The target is a DUF1249 domain-containing protein from a Gammaproteobacteria bacterium.

Target sequence: MQSNYQFKLLNFNHLMQLYETNYCMIIRLLREKSMNKKPTSIKFSNHTLHYEPVSESKYTSIFKLYYKYWNDSSCNGEYHIKPHLIFTLYKDAKILDVQSLSQHQKFEDSINNKIKINLSIFKWLKSIISKPYIFQ

Starting antibody Fv, numbered sequentially along each chain (H: marks heavy-chain residues, L: light-chain residues, and target residues have no prefix): VH: DVQLKQSGPGLVQPSQSLSITCTVSGFSLTDYGVHWVRQSPGKGLEWLGVILSDGKTTYNAAFISRLTISKDNSKSQVFFKMNSLQANDTGIYYCGRLGDFDYPDYWGQGTSVTVSS VL: DIQMTQTTSSLSASLGDRVTISCRASQDILMDANWYQQKPDGTVKLLIYYAFLFQSGVPSRFSGSGSGTDYSLTISNLEQEDIATYFCQQGDKYPYTFGGGTKLEIK

Every structure and binding outcome described here is computed rather than measured.

## Mutant 1: L:Phe54

For the L:phenylalanine 54 to tryptophan mutant, predicted binding strength shrinks sharply. In the starting design, this CDR-L2 residue only grazes Gln6, in a target loop. With tryptophan, the antibody cannot be placed reliably on the target. The larger ring may not fit, though so faint a contact explains little. Phenylalanine stays.

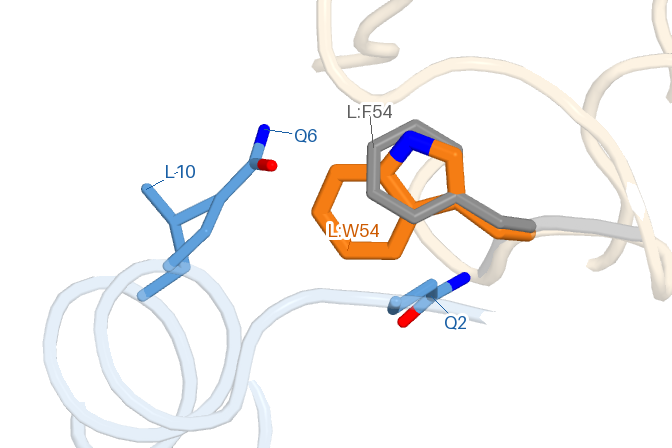
L:Phe54 to tryptophan, overlaid on the earlier pose near Gln2, Gln6 and Leu10, with the old side chain gray, the new one orange and target residues blue. In every panel, a dashed line is a polar contact in that particular model; the text counts only contacts that most of the models share.

## Mutant 2: L:Met31

With L:methionine 31 changed to serine, the antibody is predicted to bind more strongly than the best design so far. In CDR-L1, methionine rests against the helical Gln17, whereas serine hydrogen bonds to it. A small hydroxyl group probably suits this polar amide better than a long, greasy chain. L:Phe52 also gains contact with Gln17, while L:Tyr50 lets go of Leu119. Serine is carried forward.

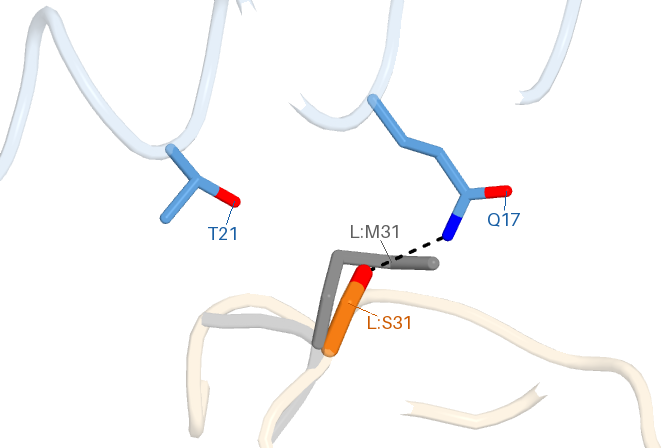
L:Met31 to serine, with Gln17 and Thr21.

## Mutant 3: H:Phe101 and L:Tyr50

If H:phenylalanine 101 becomes tryptophan and L:tyrosine 50 becomes leucine, affinity will probably fall steeply. H:Phe101, in CDR-H3, lies against Leu119, Phe122 and Lys123, and its backbone hydrogen bonds to Lys126. L:Tyr50, in CDR-L2, covers Leu18 and Phe122 and hydrogen bonds to Thr21. The mutant has no dependable binding mode. Leucine cannot supply the tyrosine's hydrogen bond and tryptophan may crowd its neighbors, but their effects cannot be separated. Both are dropped.

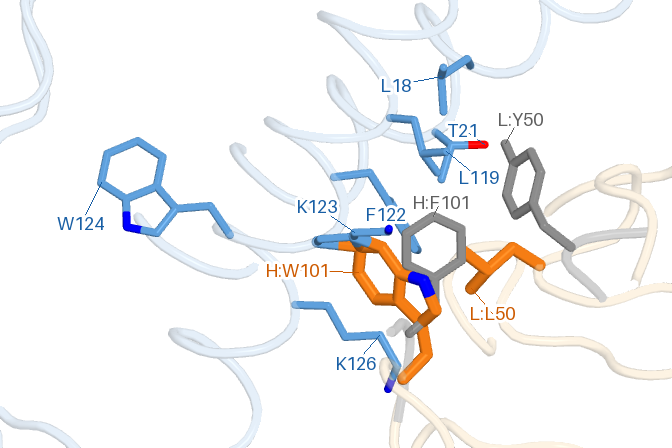
H:Phe101 to tryptophan and L:Tyr50 to leucine, with Leu18, Thr21, Leu119, Phe122, Lys123 and Lys126.

## Mutant 4: L:Gly91

Changing L:glycine 91 to serine gives a computed outcome that is strongly negative for binding. The backbone of this CDR-L3 glycine hydrogen bonds to Lys126. The mutant adopts a different pose, in which the serine backbone bonds to Lys82 instead. The original arrangement may leave no room for even a small side chain, and glycine is retained.

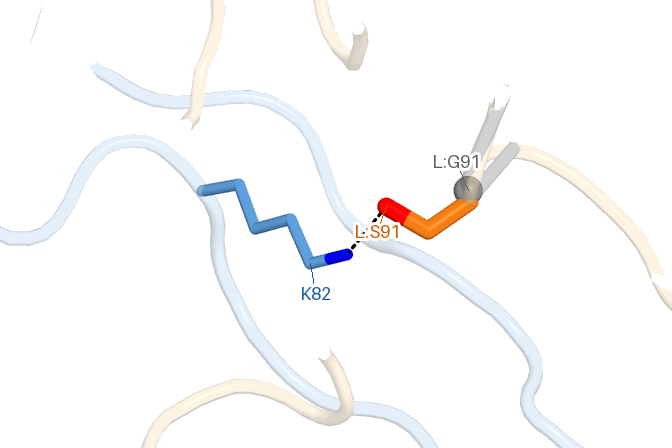
L:Gly91 to serine near Lys82, with the earlier binder overlaid on the new pose.

## Mutant 5: L:Tyr96

For the L:tyrosine 96 to tryptophan mutant, modelled binding strength drops a long way. This CDR-L3 tyrosine only brushes Lys126, yet replacing it leaves the pose uncertain. Its target contact does not account for so large a loss. Tyrosine stays.

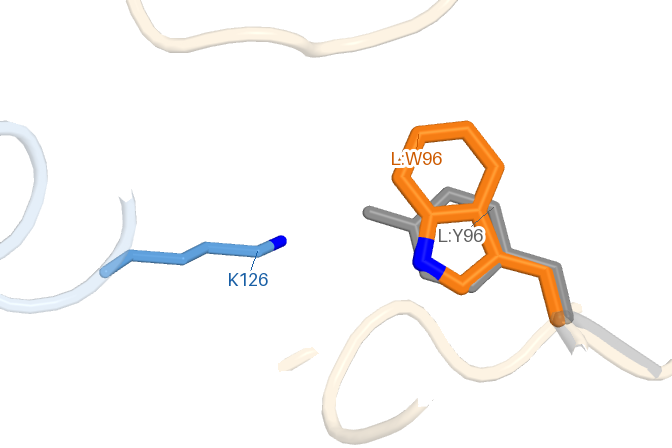
L:Tyr96 to tryptophan, overlaid on the earlier pose beside Lys126.

## Mutant 6: H:Asp102 and L:Leu30

With H:aspartate 102 changed to histidine and L:leucine 30 to phenylalanine, the antibody is expected to bind far more weakly than the best design so far. H:Asp102 sits just within reach of Lys126. L:Leu30 nestles against Cys24 and Arg28, and its backbone hydrogen bonds to Thr21. No credible pose emerges for the mutant. A rigid ring at L:30 might push CDR-L1 off the helix, although histidine could also be responsible. Neither is kept.

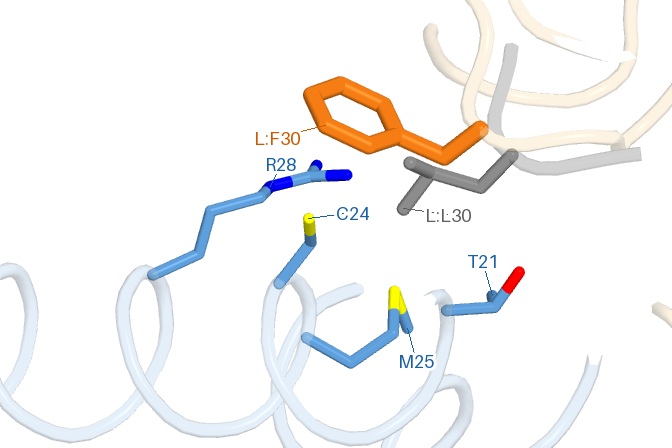
L:Leu30 to phenylalanine, with Thr21, Cys24, Met25 and Arg28.

## Mutant 7: L:Tyr96

If L:tyrosine 96 becomes phenylalanine, affinity will probably decrease greatly. The light touch on Lys126 again gives way to an unsettled complex, although only a hydroxyl has been removed. Tryptophan lacks that group too, so the hydroxyl may help organize the antibody's binding surface. The target contacts cannot confirm this. Tyrosine remains.

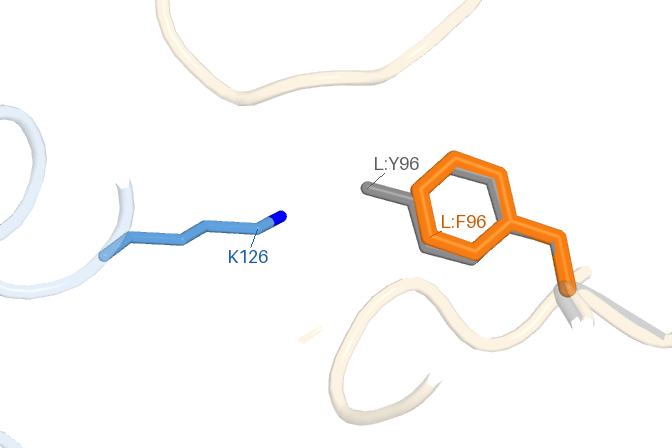
L:Tyr96 to phenylalanine, overlaid on the earlier pose beside Lys126.

## Mutant 8: L:Tyr50 and L:Lys93

Changing L:tyrosine 50 to phenylalanine and L:lysine 93 to glutamate is computed to be very unfavorable for binding. Phenylalanine keeps the ring that meets Leu18 and Phe122 but cannot hydrogen bond to Thr21. Glutamate removes a positive charge near Arg28, which looks helpful on paper. Nevertheless, the mutant finds no reliable placement. Both replacements of L:Tyr50 remove its hydroxyl, suggesting that it matters, but each comes with a second mutation. The pair is discarded.

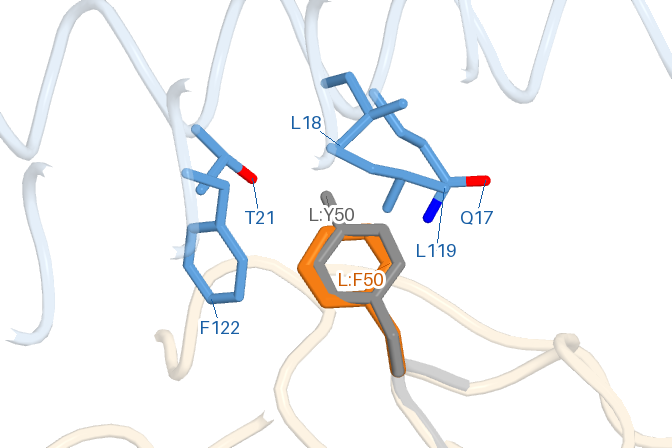
L:Tyr50 to phenylalanine, overlaid on the earlier pose with Gln17, Leu18, Thr21, Leu119 and Phe122.

## Mutant 9: H:Phe101 and L:Lys93

For the mutant combining H:phenylalanine 101 to aspartate with L:lysine 93 to arginine, predicted binding strength grows. Aspartate gives up the contacts with Leu119 and Phe122 and the backbone bond to Lys126, but stays against Lys123 and forms a salt bridge with it. L:Arg93 still holds a like charge near Arg28. The pose shifts: L:Tyr50 regains Leu119, and L:Leu30 loses its backbone bond to Thr21. The salt bridge is a plausible contributor, though neither mutation is tested alone. Both join the best design so far.

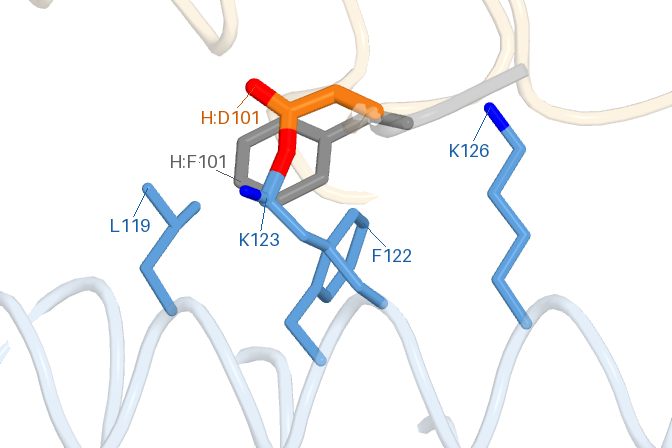
H:Phe101 to aspartate, with Leu119, Phe122, Lys123 and Lys126.

## Mutant 10: H:Leu52, H:Thr58, L:Leu53 and L:Ser56

This mutant changes H:leucine 52 to phenylalanine, H:threonine 58 to isoleucine, L:leucine 53 to tyrosine and L:serine 56 to proline. It is predicted to bind much more weakly than the best design so far. Of the original residues, only L:Leu53 steadily engages the target, at Leu10 and Leu119, and the mutant's pose is unresolved. Tyrosine may be too large for that hydrophobic spot, or proline may distort CDR-L2. None is adopted.

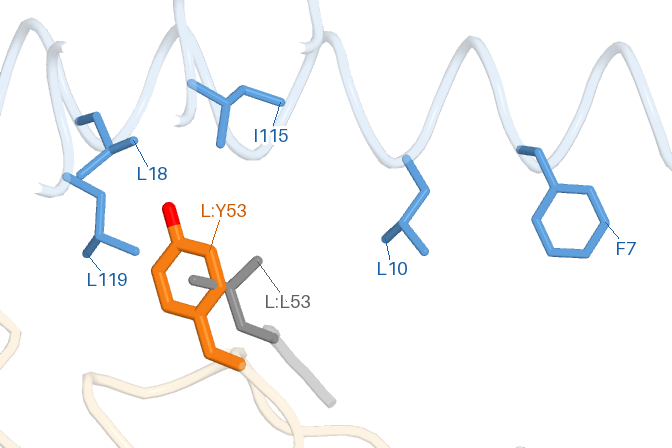
L:Leu53 to tyrosine, with Phe7, Leu10, Leu18, Ile115 and Leu119.

## Mutant 11: H:Thr58 and L:Tyr49

If H:threonine 58 becomes tyrosine and L:tyrosine 49 becomes tryptophan, affinity will probably decrease. H:58, in CDR-H2, previously had no lasting target contact, but now reaches Ile134 and Phe135 and hydrogen bonds to the Gln136 backbone. The framework residue L:49 goes from skimming Leu119 to leaning on both Leu119 and Lys123. However, the pose shifts. L:Tyr50 and L:Leu30 rearrange around Thr21, L:Tyr50 loses Leu119, and L:Leu53 loses Leu10. The added contacts apparently do not repay the disturbance, and both mutations are dropped.

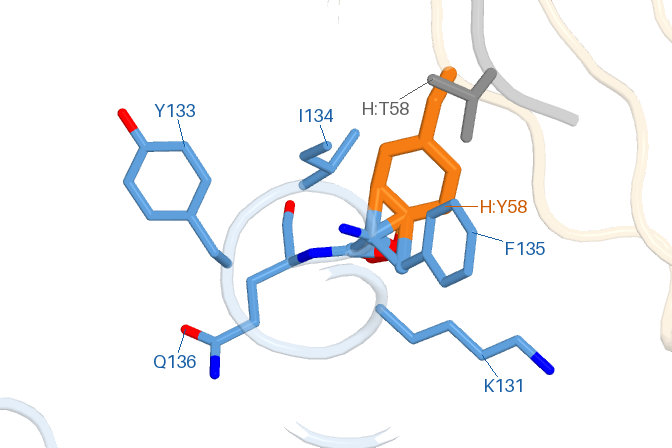
H:Thr58 to tyrosine, with Lys131, Ile134, Phe135 and Gln136.

## Mutant 12: H:Leu52, H:Asp54, H:Asp101 and L:Ser56

Here H:leucine 52 becomes histidine, H:aspartate 54 becomes lysine, H:aspartate 101 becomes glycine and L:serine 56 becomes glutamate. The computed outcome is negative for binding. H:His52 and L:Glu56 make new contacts with Ile134 and Tyr5 respectively, while H:54 still has no steady partner. Glycine trades the Lys123 salt bridge for a backbone bond to Lys126. L:Tyr50 gains Lys123 but loses Leu18 and its hydrogen bond to Thr21. These losses may outweigh the gains, though no single mutation can be blamed. All are set aside.

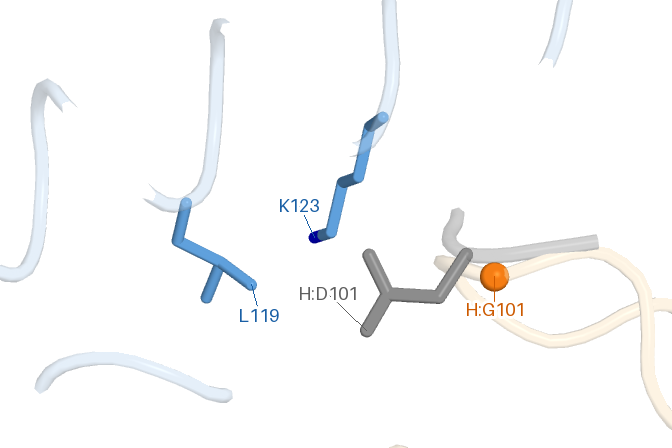
H:Asp101 to glycine, with Leu119 and Lys123.

## Mutant 13: H:Leu52, H:Asp101, H:Asp102 and L:Phe54

For the mutant taking H:leucine 52 to glutamate, H:aspartate 101 to isoleucine, H:aspartate 102 to leucine and L:phenylalanine 54 to leucine, predicted binding strength rises. H:52 gains a steady partner through a salt bridge with Lys131, and the unchanged H:Asp54 pairs with the same lysine. H:Ile101 gives up the Lys123 salt bridge and only grazes Lys123 and Lys126. H:Leu102 lies along Lys126 as aspartate did, and L:Leu54 loosens the contact with Gln6.

Elsewhere, L:Leu30 recovers its backbone bond to Thr21 and L:Tyr50 bonds to the Gln17 backbone, while both L:Tyr50 and L:Leu53 shed some hydrophobic contact. The acidic pair at Lys131 is an appealing explanation, but the credit belongs to the set, which is carried forward whole.

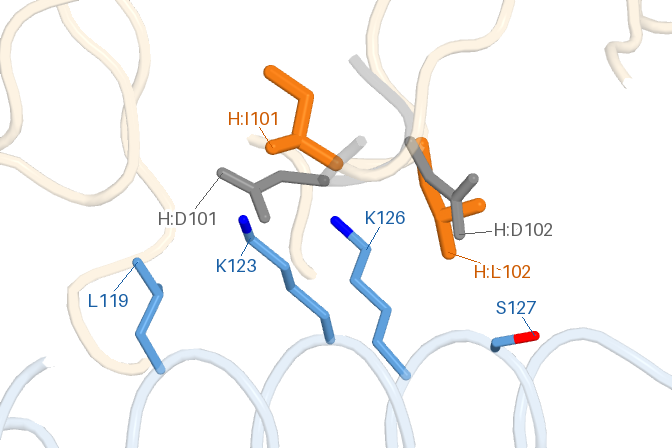
H:Asp101 to isoleucine and H:Asp102 to leucine, with Leu119, Lys123, Lys126 and Ser127.

## Mutant 14: L:Tyr49

With L:tyrosine 49 changed to tryptophan on its own, the antibody is predicted to bind about as strongly as the best design so far. Tyrosine hardly reaches Leu119, whereas tryptophan meets Tyr5, Leu119 and Lys123. H:Ile101 also settles against Lys123, but H:Asp54 loses its salt bridge with Lys131. Gains and losses seem to cancel, so tyrosine stays.

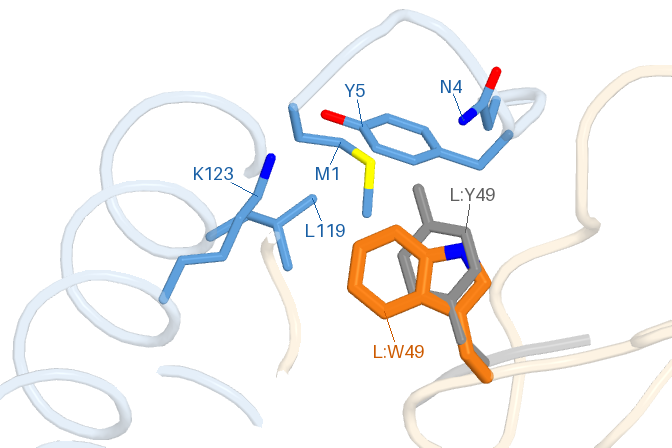
L:Tyr49 to tryptophan, with Met1, Asn4, Tyr5, Leu119 and Lys123.

## The resulting design and what the target wants

Mutant 13 is the best overall, with a confidently modelled interface and far stronger predicted binding than the start. It carries H:Glu52, H:Ile101, H:Leu102, L:Ser31, L:Leu54 and L:Arg93.

Final sequences: VH: DVQLKQSGPGLVQPSQSLSITCTVSGFSLTDYGVHWVRQSPGKGLEWLGVIESDGKTTYNAAFISRLTISKDNSKSQVFFKMNSLQANDTGIYYCGRLGDILYPDYWGQGTSVTVSS VL: DIQMTQTTSSLSASLGDRVTISCRASQDILSDANWYQQKPDGTVKLLIYYAFLLQSGVPSRFSGSGSGTDYSLTISNLEQEDIATYFCQQGDRYPYTFGGGTKLEIK

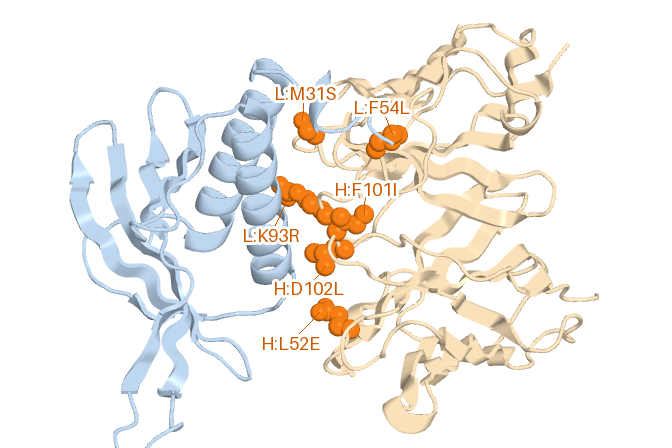
The final complex, with the target pale blue, the antibody pale orange and side chains that differ from the start as orange spheres.

The predictions favor a light chain that combines hydrophobic contact with well-placed hydrogen bonds on the target's helices. L:Tyr50 offers a ring to Leu18 and Phe122 and a hydrogen bond to Thr21, flanked by aliphatic L:Leu30 at Cys24, aromatic L:Phe52 at His14 and aliphatic L:Leu53 at Leu119. Gln17 suits a small polar partner at L:31, the only gain traced to a single mutation.

The favored design meets the target's basic residues with acids: L:Asp32 at Lys126, L:Asp92 at Arg28, and H:Glu52 and H:Asp54 at Lys131. Lys126 is also held by H:Leu102, H:Tyr103 and the L:Gly91 backbone. H:101 is more permissive, with both aspartate and isoleucine appearing in improved mutants.

The predictions argue against a side chain at L:91, tryptophan at L:54, and phenylalanine or tryptophan at L:96. Less directly, they discourage replacing L:Tyr50 or enlarging L:Leu30 and L:Leu53. Bulky rings that add contacts at the rim bring no predicted gain here, so preserving the central contacts comes first.